# Side-chain changes in a minibinder against an ArsR family regulator

The binder covers a surface formed by a strand, a neighbouring helix and adjoining loops of an ArsR family transcriptional regulator from Actinomycetes. All structures and binding effects described here come from computation, not measurement.

Target sequence: MDRIDHRILRELQRDARMTNSELADRVGLTASPCLRRVRDLEEKGVIRGYRALLNHAYLNCEFQAYVTVVMGREDRANVERFEHQVSELSEVIEAHRLFGDPDYLLRVAVSDMKTYERFYSGVLCALPGVVQVTSHLVMKEVKPDEGIPVGERR

Starting binder, 94 residues: SVLERFLDDPAVAAALKDYAKVNGLESLSPEEVVKAASNATVDKDDPEKVKALMDALTAMYKFIMSLSDDEKDELEATGVPATLEFTFNVRPSN

The two are predicted to dock like this:
Amino acid sequence: MDRIDHRILRELQRDARMTNSELADRVGLTASPCLRRVRDLEEKGVIRGYRALLNHAYLNCEFQAYVTVVMGREDRANVERFEHQVSELSEVIEAHRLFGDPDYLLRVAVSDMKTYERFYSGVLCALPGVVQVTSHLVMKEVKPDEGIPVGERR
Amino acid sequence: SVLERFLDDPAVAAALKDYAKVNGLESLSPEEVVKAASNATVDKDDPEKVKALMDALTAMYKFIMSLSDDEKDELEATGVPATLEFTFNVRPSN
């Protein structure tokens, strides 16, 4: 991946809806070689896809919590069921299995505290193998997701 | 002060009073009750304590989220916890 590819990635992270001609102009290429580089980045999986960035405030999803989950010992089958069930929950917008304790970190987005309580107690606490669930409520968004920094490392 | 407004908010004050009663914390100051509620652990099978905790968290969350960022920082600087964190014990540890 060269300097031009990095510029393509930076431009597309800022505005993926620009035309190929606009992108080519910004990165110093003509349209055909620009399109080929974009297609190559997509094919290689460097560009995984495109999606709109949504404002939670307009979509009845203002309430966010980070959720840590502790699982019981000897729970391999429960781990597989837990992970599968979590992957199916639209309220869970991110989920990671962690080294050590706690076992999982989830990010949950719902409309309000009352909806969260129902989801928390009725869905999360009922997941297989769960021993303890801790909610950390989001008070303030200090930095939104601004994408991956693109460029040479030091 | 933002702390006085927080503790004097009718919904917050009522919910903290109920939380304190349910948990046997009536001897504590309002600030100490806030600290207990904002980092509580509760058994999910104790519905009275769960309700009192959720009511307190809801009232506090609603008030805090109505604040500007500067007001949130002022409240946090008082040393009275404004972080809302709670834990449900779902089943005994092995």
């Amino acid at each position: 991946m060269d300097r031009i590819d990095h510029r393509i990635l930076r431009e597309l992270q800022r505005d993926a809806r620009m035309t190929n001609s606009e992108l080519a102009d910004r990165v110093g290429l003509t349209a055909s070689p620009c399109l080929r580089r974009v297609r190559d980045l997509e094919e290689k999986g460097v560009i995984r896809g495109y999606r709109a960035l949504l404002n939670h405030a307009y979509l009845n999803c203002e309430f966010q919590a980070y959720v840590t989950v502790v699982m019981g010992r000897e729970d391999r089958a429960n781990v597989e069921r837990f992970e599968h069930q979590v992957s199916e929950l639209s309220e869970v917008i991110e989920a990671h299995r962690l080294f050590g304790d706690p076992d999982y970190l989830l990010r949950v987005a719902v409309s309000d505290m009352k909806t969260y309580e129902r989801f928390y107690s009725g869905v999360l606490c009922a997941l297989p193998g769960v021993v303890q669930v801790t909610s950390h409520l989001v008070m303030k968004e200090v930095k939104p997701d601004e994408g991956i920094p693109v460029g040479e490392r030091r | 002060s933002v702390l006085e407004r927080f503790l004097d908010d009718p919904a917050v004050a009522a919910a903290l009073k109920d939380y304190a009663k349910v948990n046997g914390l009536e001897s504590l100051s309002p600030e100490e009750v806030v600290k207990a509620a904002s980092n509580a652990t509760v058994d999910k099978d104790d519905p009275e304590k769960v309700k009192a905790l959720m009511d307190a968290l809801t009232a506090m969350y609603k008030f805090i989220m109505s604040l500007s960022d500067d007001e949130k920082d002022e409240l946090e600087a008082t040393g009275v916890p404004a972080t809302l964190e709670f834990t449900f014990n779902v089943r005994p540890s092995n």

The binder's second strand and the loop after it, positions 84 to 91, pair through backbone hydrogen bonds with target V131 to L137. Its fourth and fifth helices reach target F63, M113, E117, M139 and K140. Each round changes the running best, initially the starting design, and "position" always refers to the binder.

## Round 1: positions 90 and 91

Changing V to R at position 90 and R to L at position 91 is predicted to be damaging. The original loop residues pack on target V130 and V131, with the valine also reaching C125. The variant has no reliable pose, but a charged arginine plausibly suits this nonpolar patch poorly.

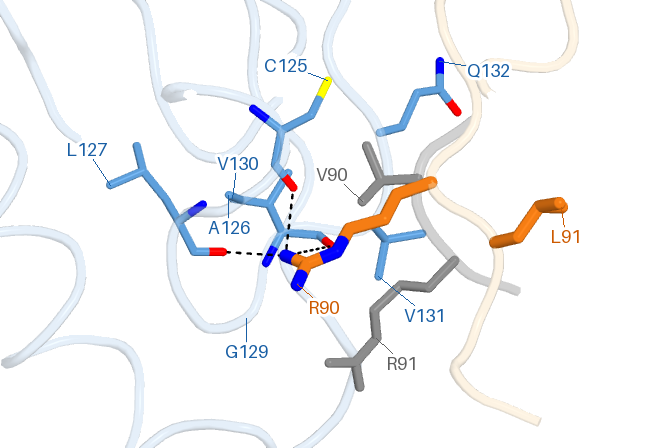
V to R at position 90 and R to L at position 91 near target C125, V130 and V131, with old side chains gray, new ones orange and target residues blue. Here and below, any dashes link polar atoms that lie close in one sampled model; only those that persist from model to model count as bonds in the text.

## Round 2: positions 62 and 76

With K to D at position 62 and E to L at position 76, the design outperforms the start in silico and becomes the running best. Position 62 makes no steady target contact either way. In the fifth helix, leucine packs on target M139, which glutamate only grazed. This hydrophobic match is the likelier cause, though neither change is tested alone. Binder T58 also replaces Y61 against target M113.

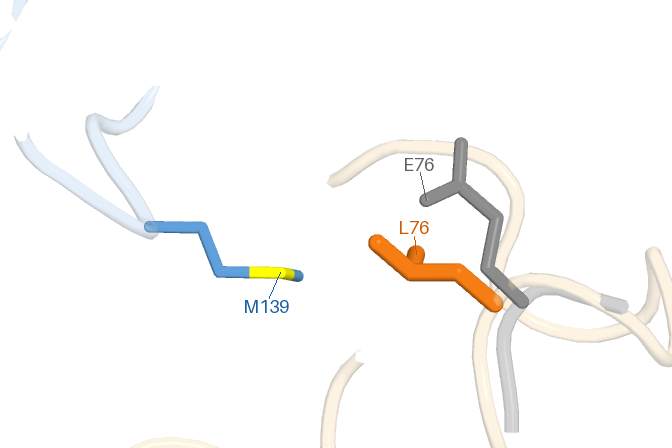
E to L at position 76, beside target M139.

## Round 3: positions 73 and 86

D to Q at position 73 with F to R at position 86 is predicted to destabilize the complex severely. The aspartate only brushes target K140, whereas the strand's phenylalanine packs against Y116, Y120, S135 and L137. No dependable pose emerges, and putting a charge into that largely hydrophobic site is the probable problem.

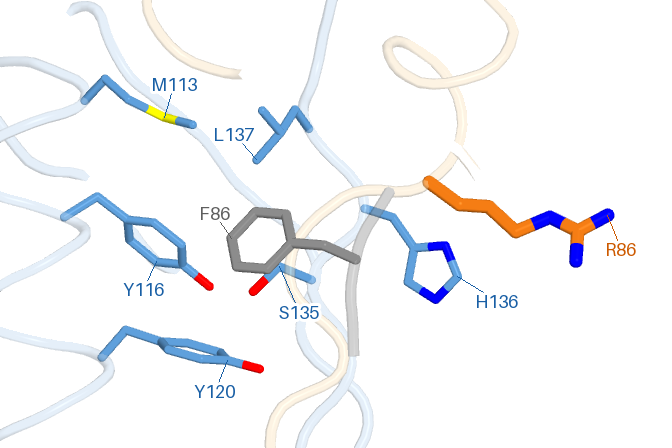
F to R at position 86, overlaid on the earlier pose near target Y116, Y120 and L137.

## Round 4: positions 58 and 86

The design underperforms badly in silico with T to M at position 58 and F to G at position 86. Methionine keeps the contact with target M113 and adds K114. Glycine still hydrogen-bonds to target S135 but loses all the ring's packing, suggesting that backbone pairing alone is insufficient.

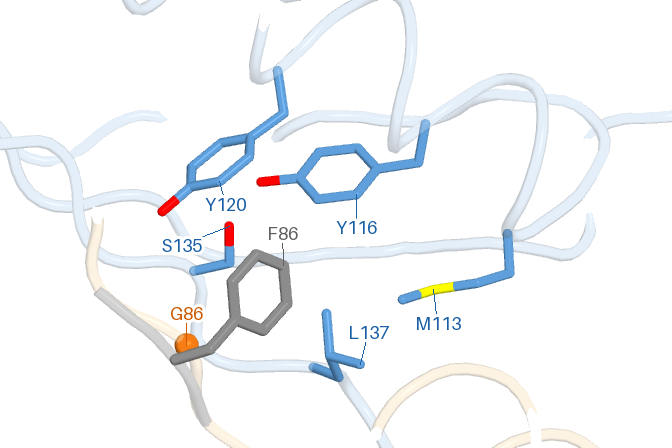
F to G at position 86, among target Y116, Y120, S135 and L137.

## Round 5: positions 76 and 89

L to V at position 76 and N to D at position 89 are together predicted to be harmful. Valine still packs on target M139, though with a shorter side chain. Aspartate loses the strand asparagine's hydrogen bond to target Q132, perhaps because it lacks the amide donor.

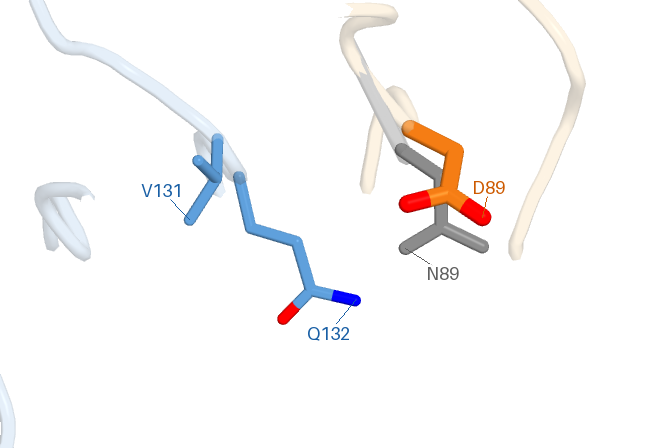
N to D at position 89, near target V131 and Q132.

## Round 6: positions 72 and 86

Combining K to M at position 72 with F to A at position 86 is predicted to be damaging. Methionine packs on target M139 as lysine did. Alanine keeps the backbone bond to target S135, but its methyl group seems too small to replace the ring against Y116, Y120 and L137.

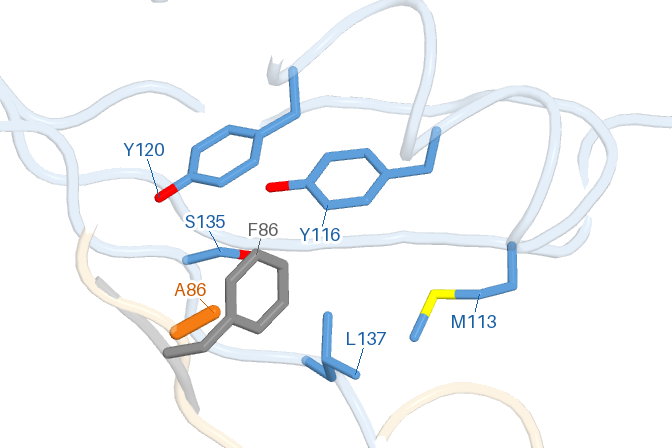
F to A at position 86, facing target Y116, Y120 and L137.

## Round 7: positions 90 and 94

V to D at position 90 with N to Q at position 94 is predicted to be very harmful. The terminal residue has little target contact in either form. Aspartate gives up valine's packing and its backbone bond to target V131, and binder N89 loses its bond to Q132. Like round 1, this suggests that charge is unwelcome at position 90.

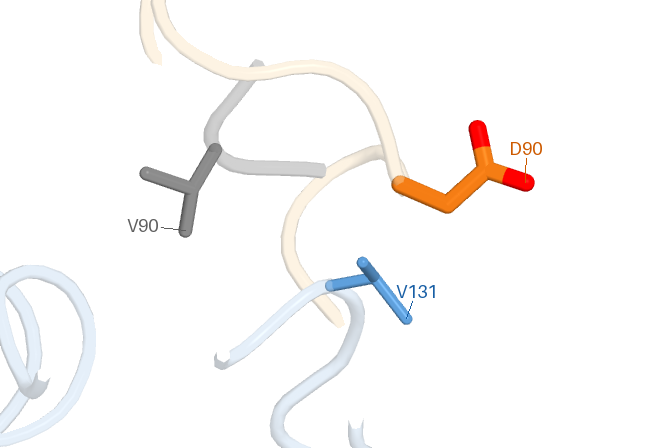
V to D at position 90 near target V131, with the old binder overlaid on the new pose.

## Round 8: positions 88 and 89

A variant carrying F to Y at position 88 and N to M at position 89 underperforms in silico. Tyrosine keeps the ring's packing on target Y120 and C125, adds S121, and hydrogen-bonds to E117. Methionine merely packs on target Q132, so losing asparagine's hydrogen bond may outweigh those gains.

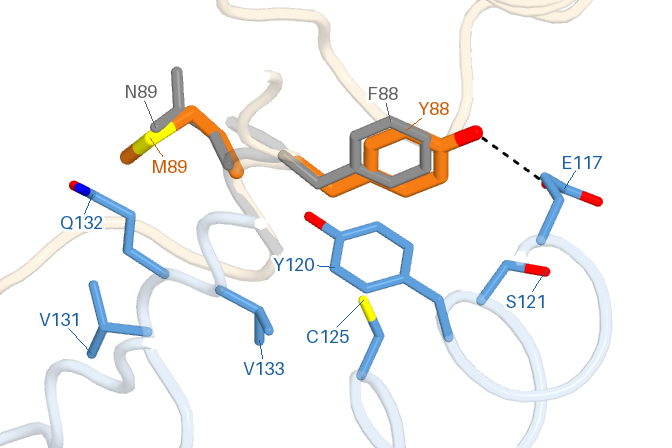
F to Y at position 88 and N to M at position 89, near target E117, Y120, C125 and Q132.

## Round 9: positions 72 and 91

Changing K to I at position 72 and R to V at position 91 is predicted to destabilize the complex. Isoleucine remains against target M139. Valine keeps the backbone pairing with target V131 and packs there, but cannot supply arginine's hydrogen bond to the V130 backbone, a possible source of the loss.

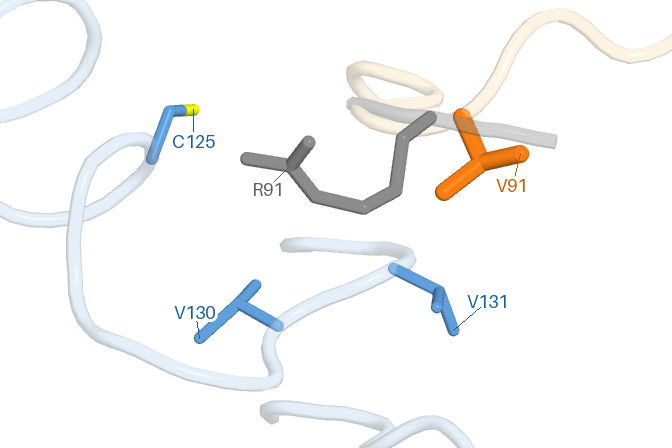
R to V at position 91, beside target V130 and V131.

## Round 10: positions 61 and 64

In the fourth helix, Y to I at position 61 with I to L at position 64 is predicted to be harmful. The new isoleucine touches target M113 and L137 as well as F63. However, positions 64 and 65 both lose their packing on target M139, which may cost more.

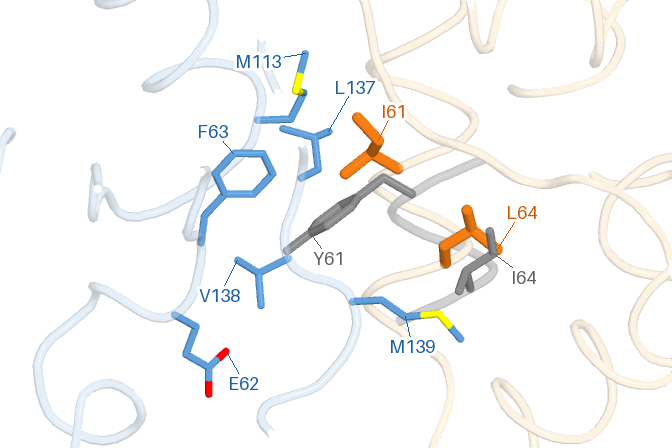
Y to I at position 61 and I to L at position 64, near target F63, M113, L137 and M139.

## Round 11: positions 44 and 86

The pairing of K to E at position 44 and F to Y at position 86 underperforms in silico. Glutamate barely reaches target C125, where the loop lysine packed. Tyrosine retains target Y120 and S135 but loses Y116 and L137, hinting that even an added hydroxyl disturbs the fit.

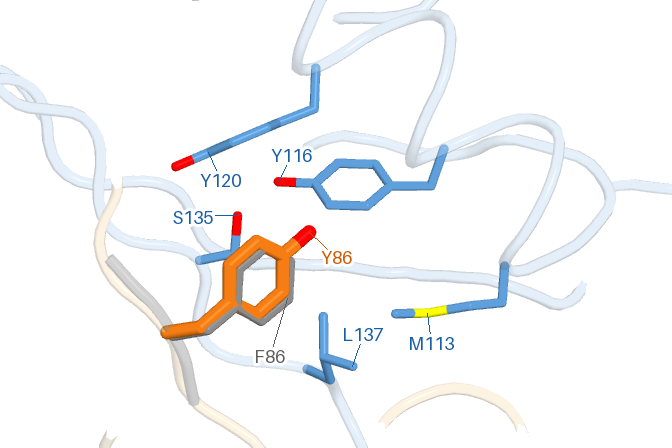
F to Y at position 86, among target Y116, Y120, S135 and L137.

## Round 12: positions 85 and 91

E to P at position 85 with R to E at position 91 is predicted to be highly damaging. Proline hardly contacts target H136, where glutamate packed, and neighbouring binder L84 loses its backbone bond to L137. The new glutamate loses arginine's bonds to target V130 and V131. Proline fits strands poorly, and the pairing appears to fray at both ends.

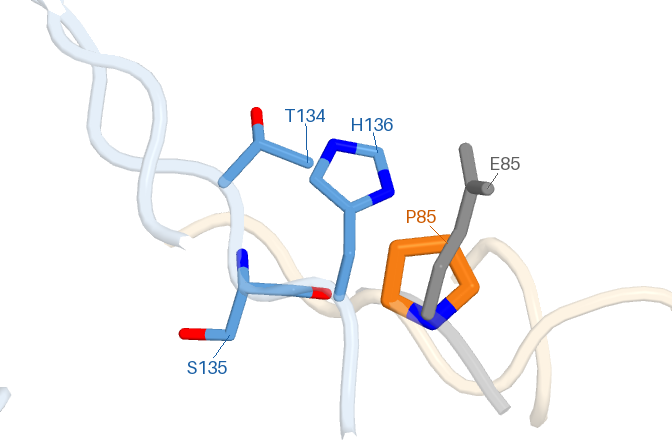
E to P at position 85, opposite target T134, S135 and H136.

## Round 13: positions 86 and 87

F to Q at position 86 and T to N at position 87 are predicted to destabilize the complex greatly. The variant cannot be placed with confidence. It lacks both the aromatic ring and a strand-favoring threonine that packs on target Q132 and hydrogen-bonds to T134, and either loss could contribute.

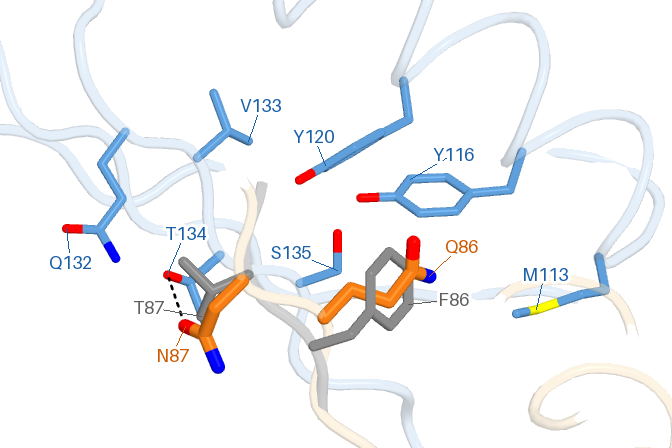
F to Q at position 86 and T to N at position 87, near target Y116, Y120, Q132 and T134.

## Round 14: positions 61 and 85

With Y to H at position 61 and E to W at position 85, the binder underperforms in silico. Histidine still packs on target F63, and tryptophan on H136. The contacts do not explain the decline.

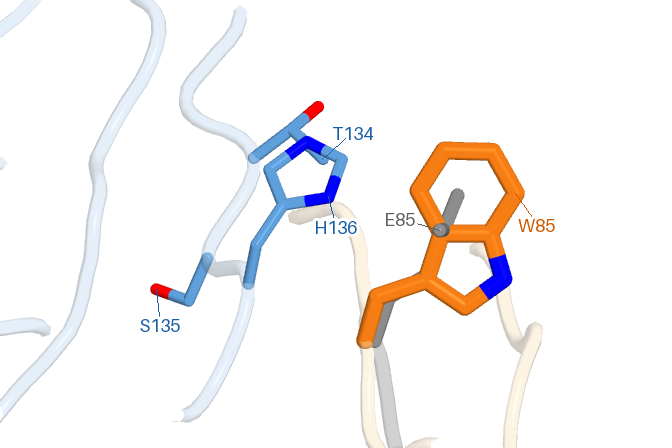
E to W at position 85, beside target H136.

## Round 15: positions 54 and 85

M to L at position 54 plus E to R at position 85 is predicted to be harmful. Leucine preserves the fourth helix's contact with target E117, while arginine keeps H136 and adds T134. No lost contact accounts for the result.

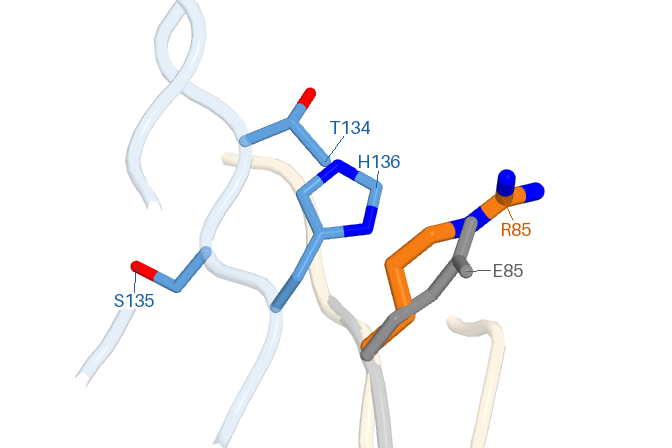
E to R at position 85, near target T134 and H136.

## Round 16: positions 33 and 88

Introducing V to K at position 33 and F to W at position 88 is predicted to be damaging. Position 33, in the third helix, has no steady target contact. Tryptophan adds packing on target S121, but the backbone's hydrogen bond to Y120 disappears, as does binder K44's contact with C125. The larger ring may crowd the site.

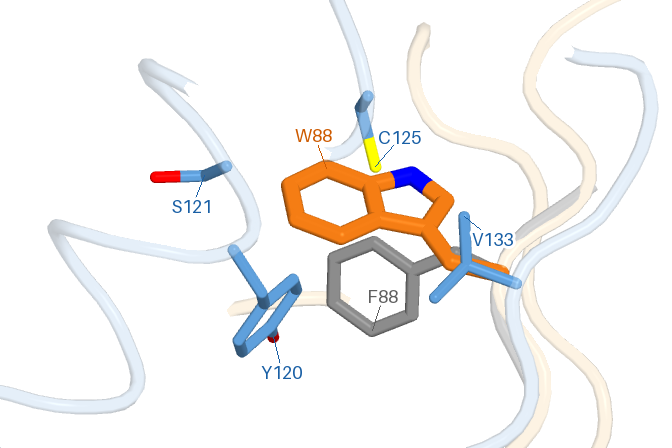
F to W at position 88, near target Y120, S121 and C125.

## Round 17: positions 57 and 81

L to M at position 57 with P to V at position 81 is predicted to be advantageous, giving a new running best. Methionine, in the fourth helix, only grazes target M113 and L137, and loop position 81 makes no steady contact before or after. Elsewhere, binder D69 gains a salt bridge to target K140, F86 packs on M113 and R91 on V130, while I64 leaves M139. The benefit may therefore come indirectly, from a small adjustment of the fit.

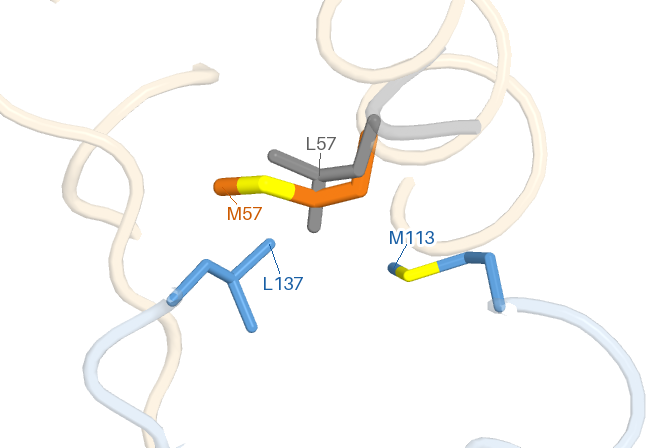
L to M at position 57, near target M113 and L137.

## What the predictions favor

The best design carries K to D at position 62, E to L at 76, L to M at 57 and P to V at 81. It far outperforms the start in silico, with a confidently modelled interface.

Final sequence: SVLERFLDDPAVAAALKDYAKVNGLESLSPEEVVKAASNATVDKDDPEKVKALMDAMTAMYDFIMSLSDDEKDELLATGVVATLEFTFNVRPSN

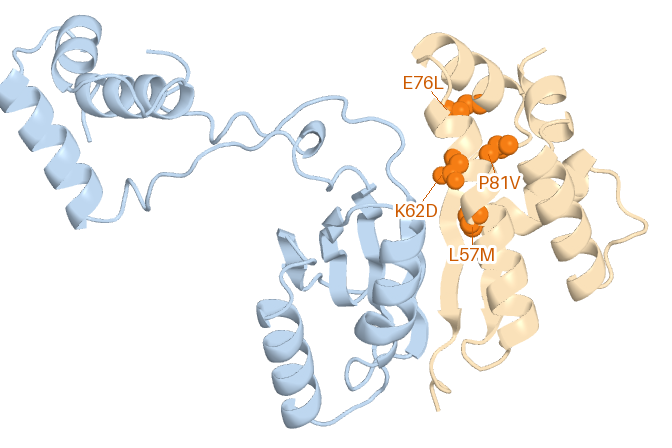
The final complex, with the target pale blue, the binder pale orange and side chains that differ from the start as orange spheres.

Because changes come in pairs, individual preferences remain inferences. The predictions favor an unbroken strand paired with target V131 to L137. It carries phenylalanine at position 86 against target M113, Y116, Y120 and L137, another at 88 against Y120 and C125, and a small hydrophobic valine at 90. Polar partners complete it: binder T87 for target T134, N89 for Q132 and R91 for the V130 backbone. From the helices, the models favor leucine at 76 against target M139, tyrosine at 61 against F63 and aspartate at 69 opposite K140.

The changes to avoid, on these predictions, are small, polar or charged residues at 86, charge at 90, proline within the strand and larger rings at 88. Extra contacts are no guarantee of improvement, especially when established hydrogen bonds or packing are lost.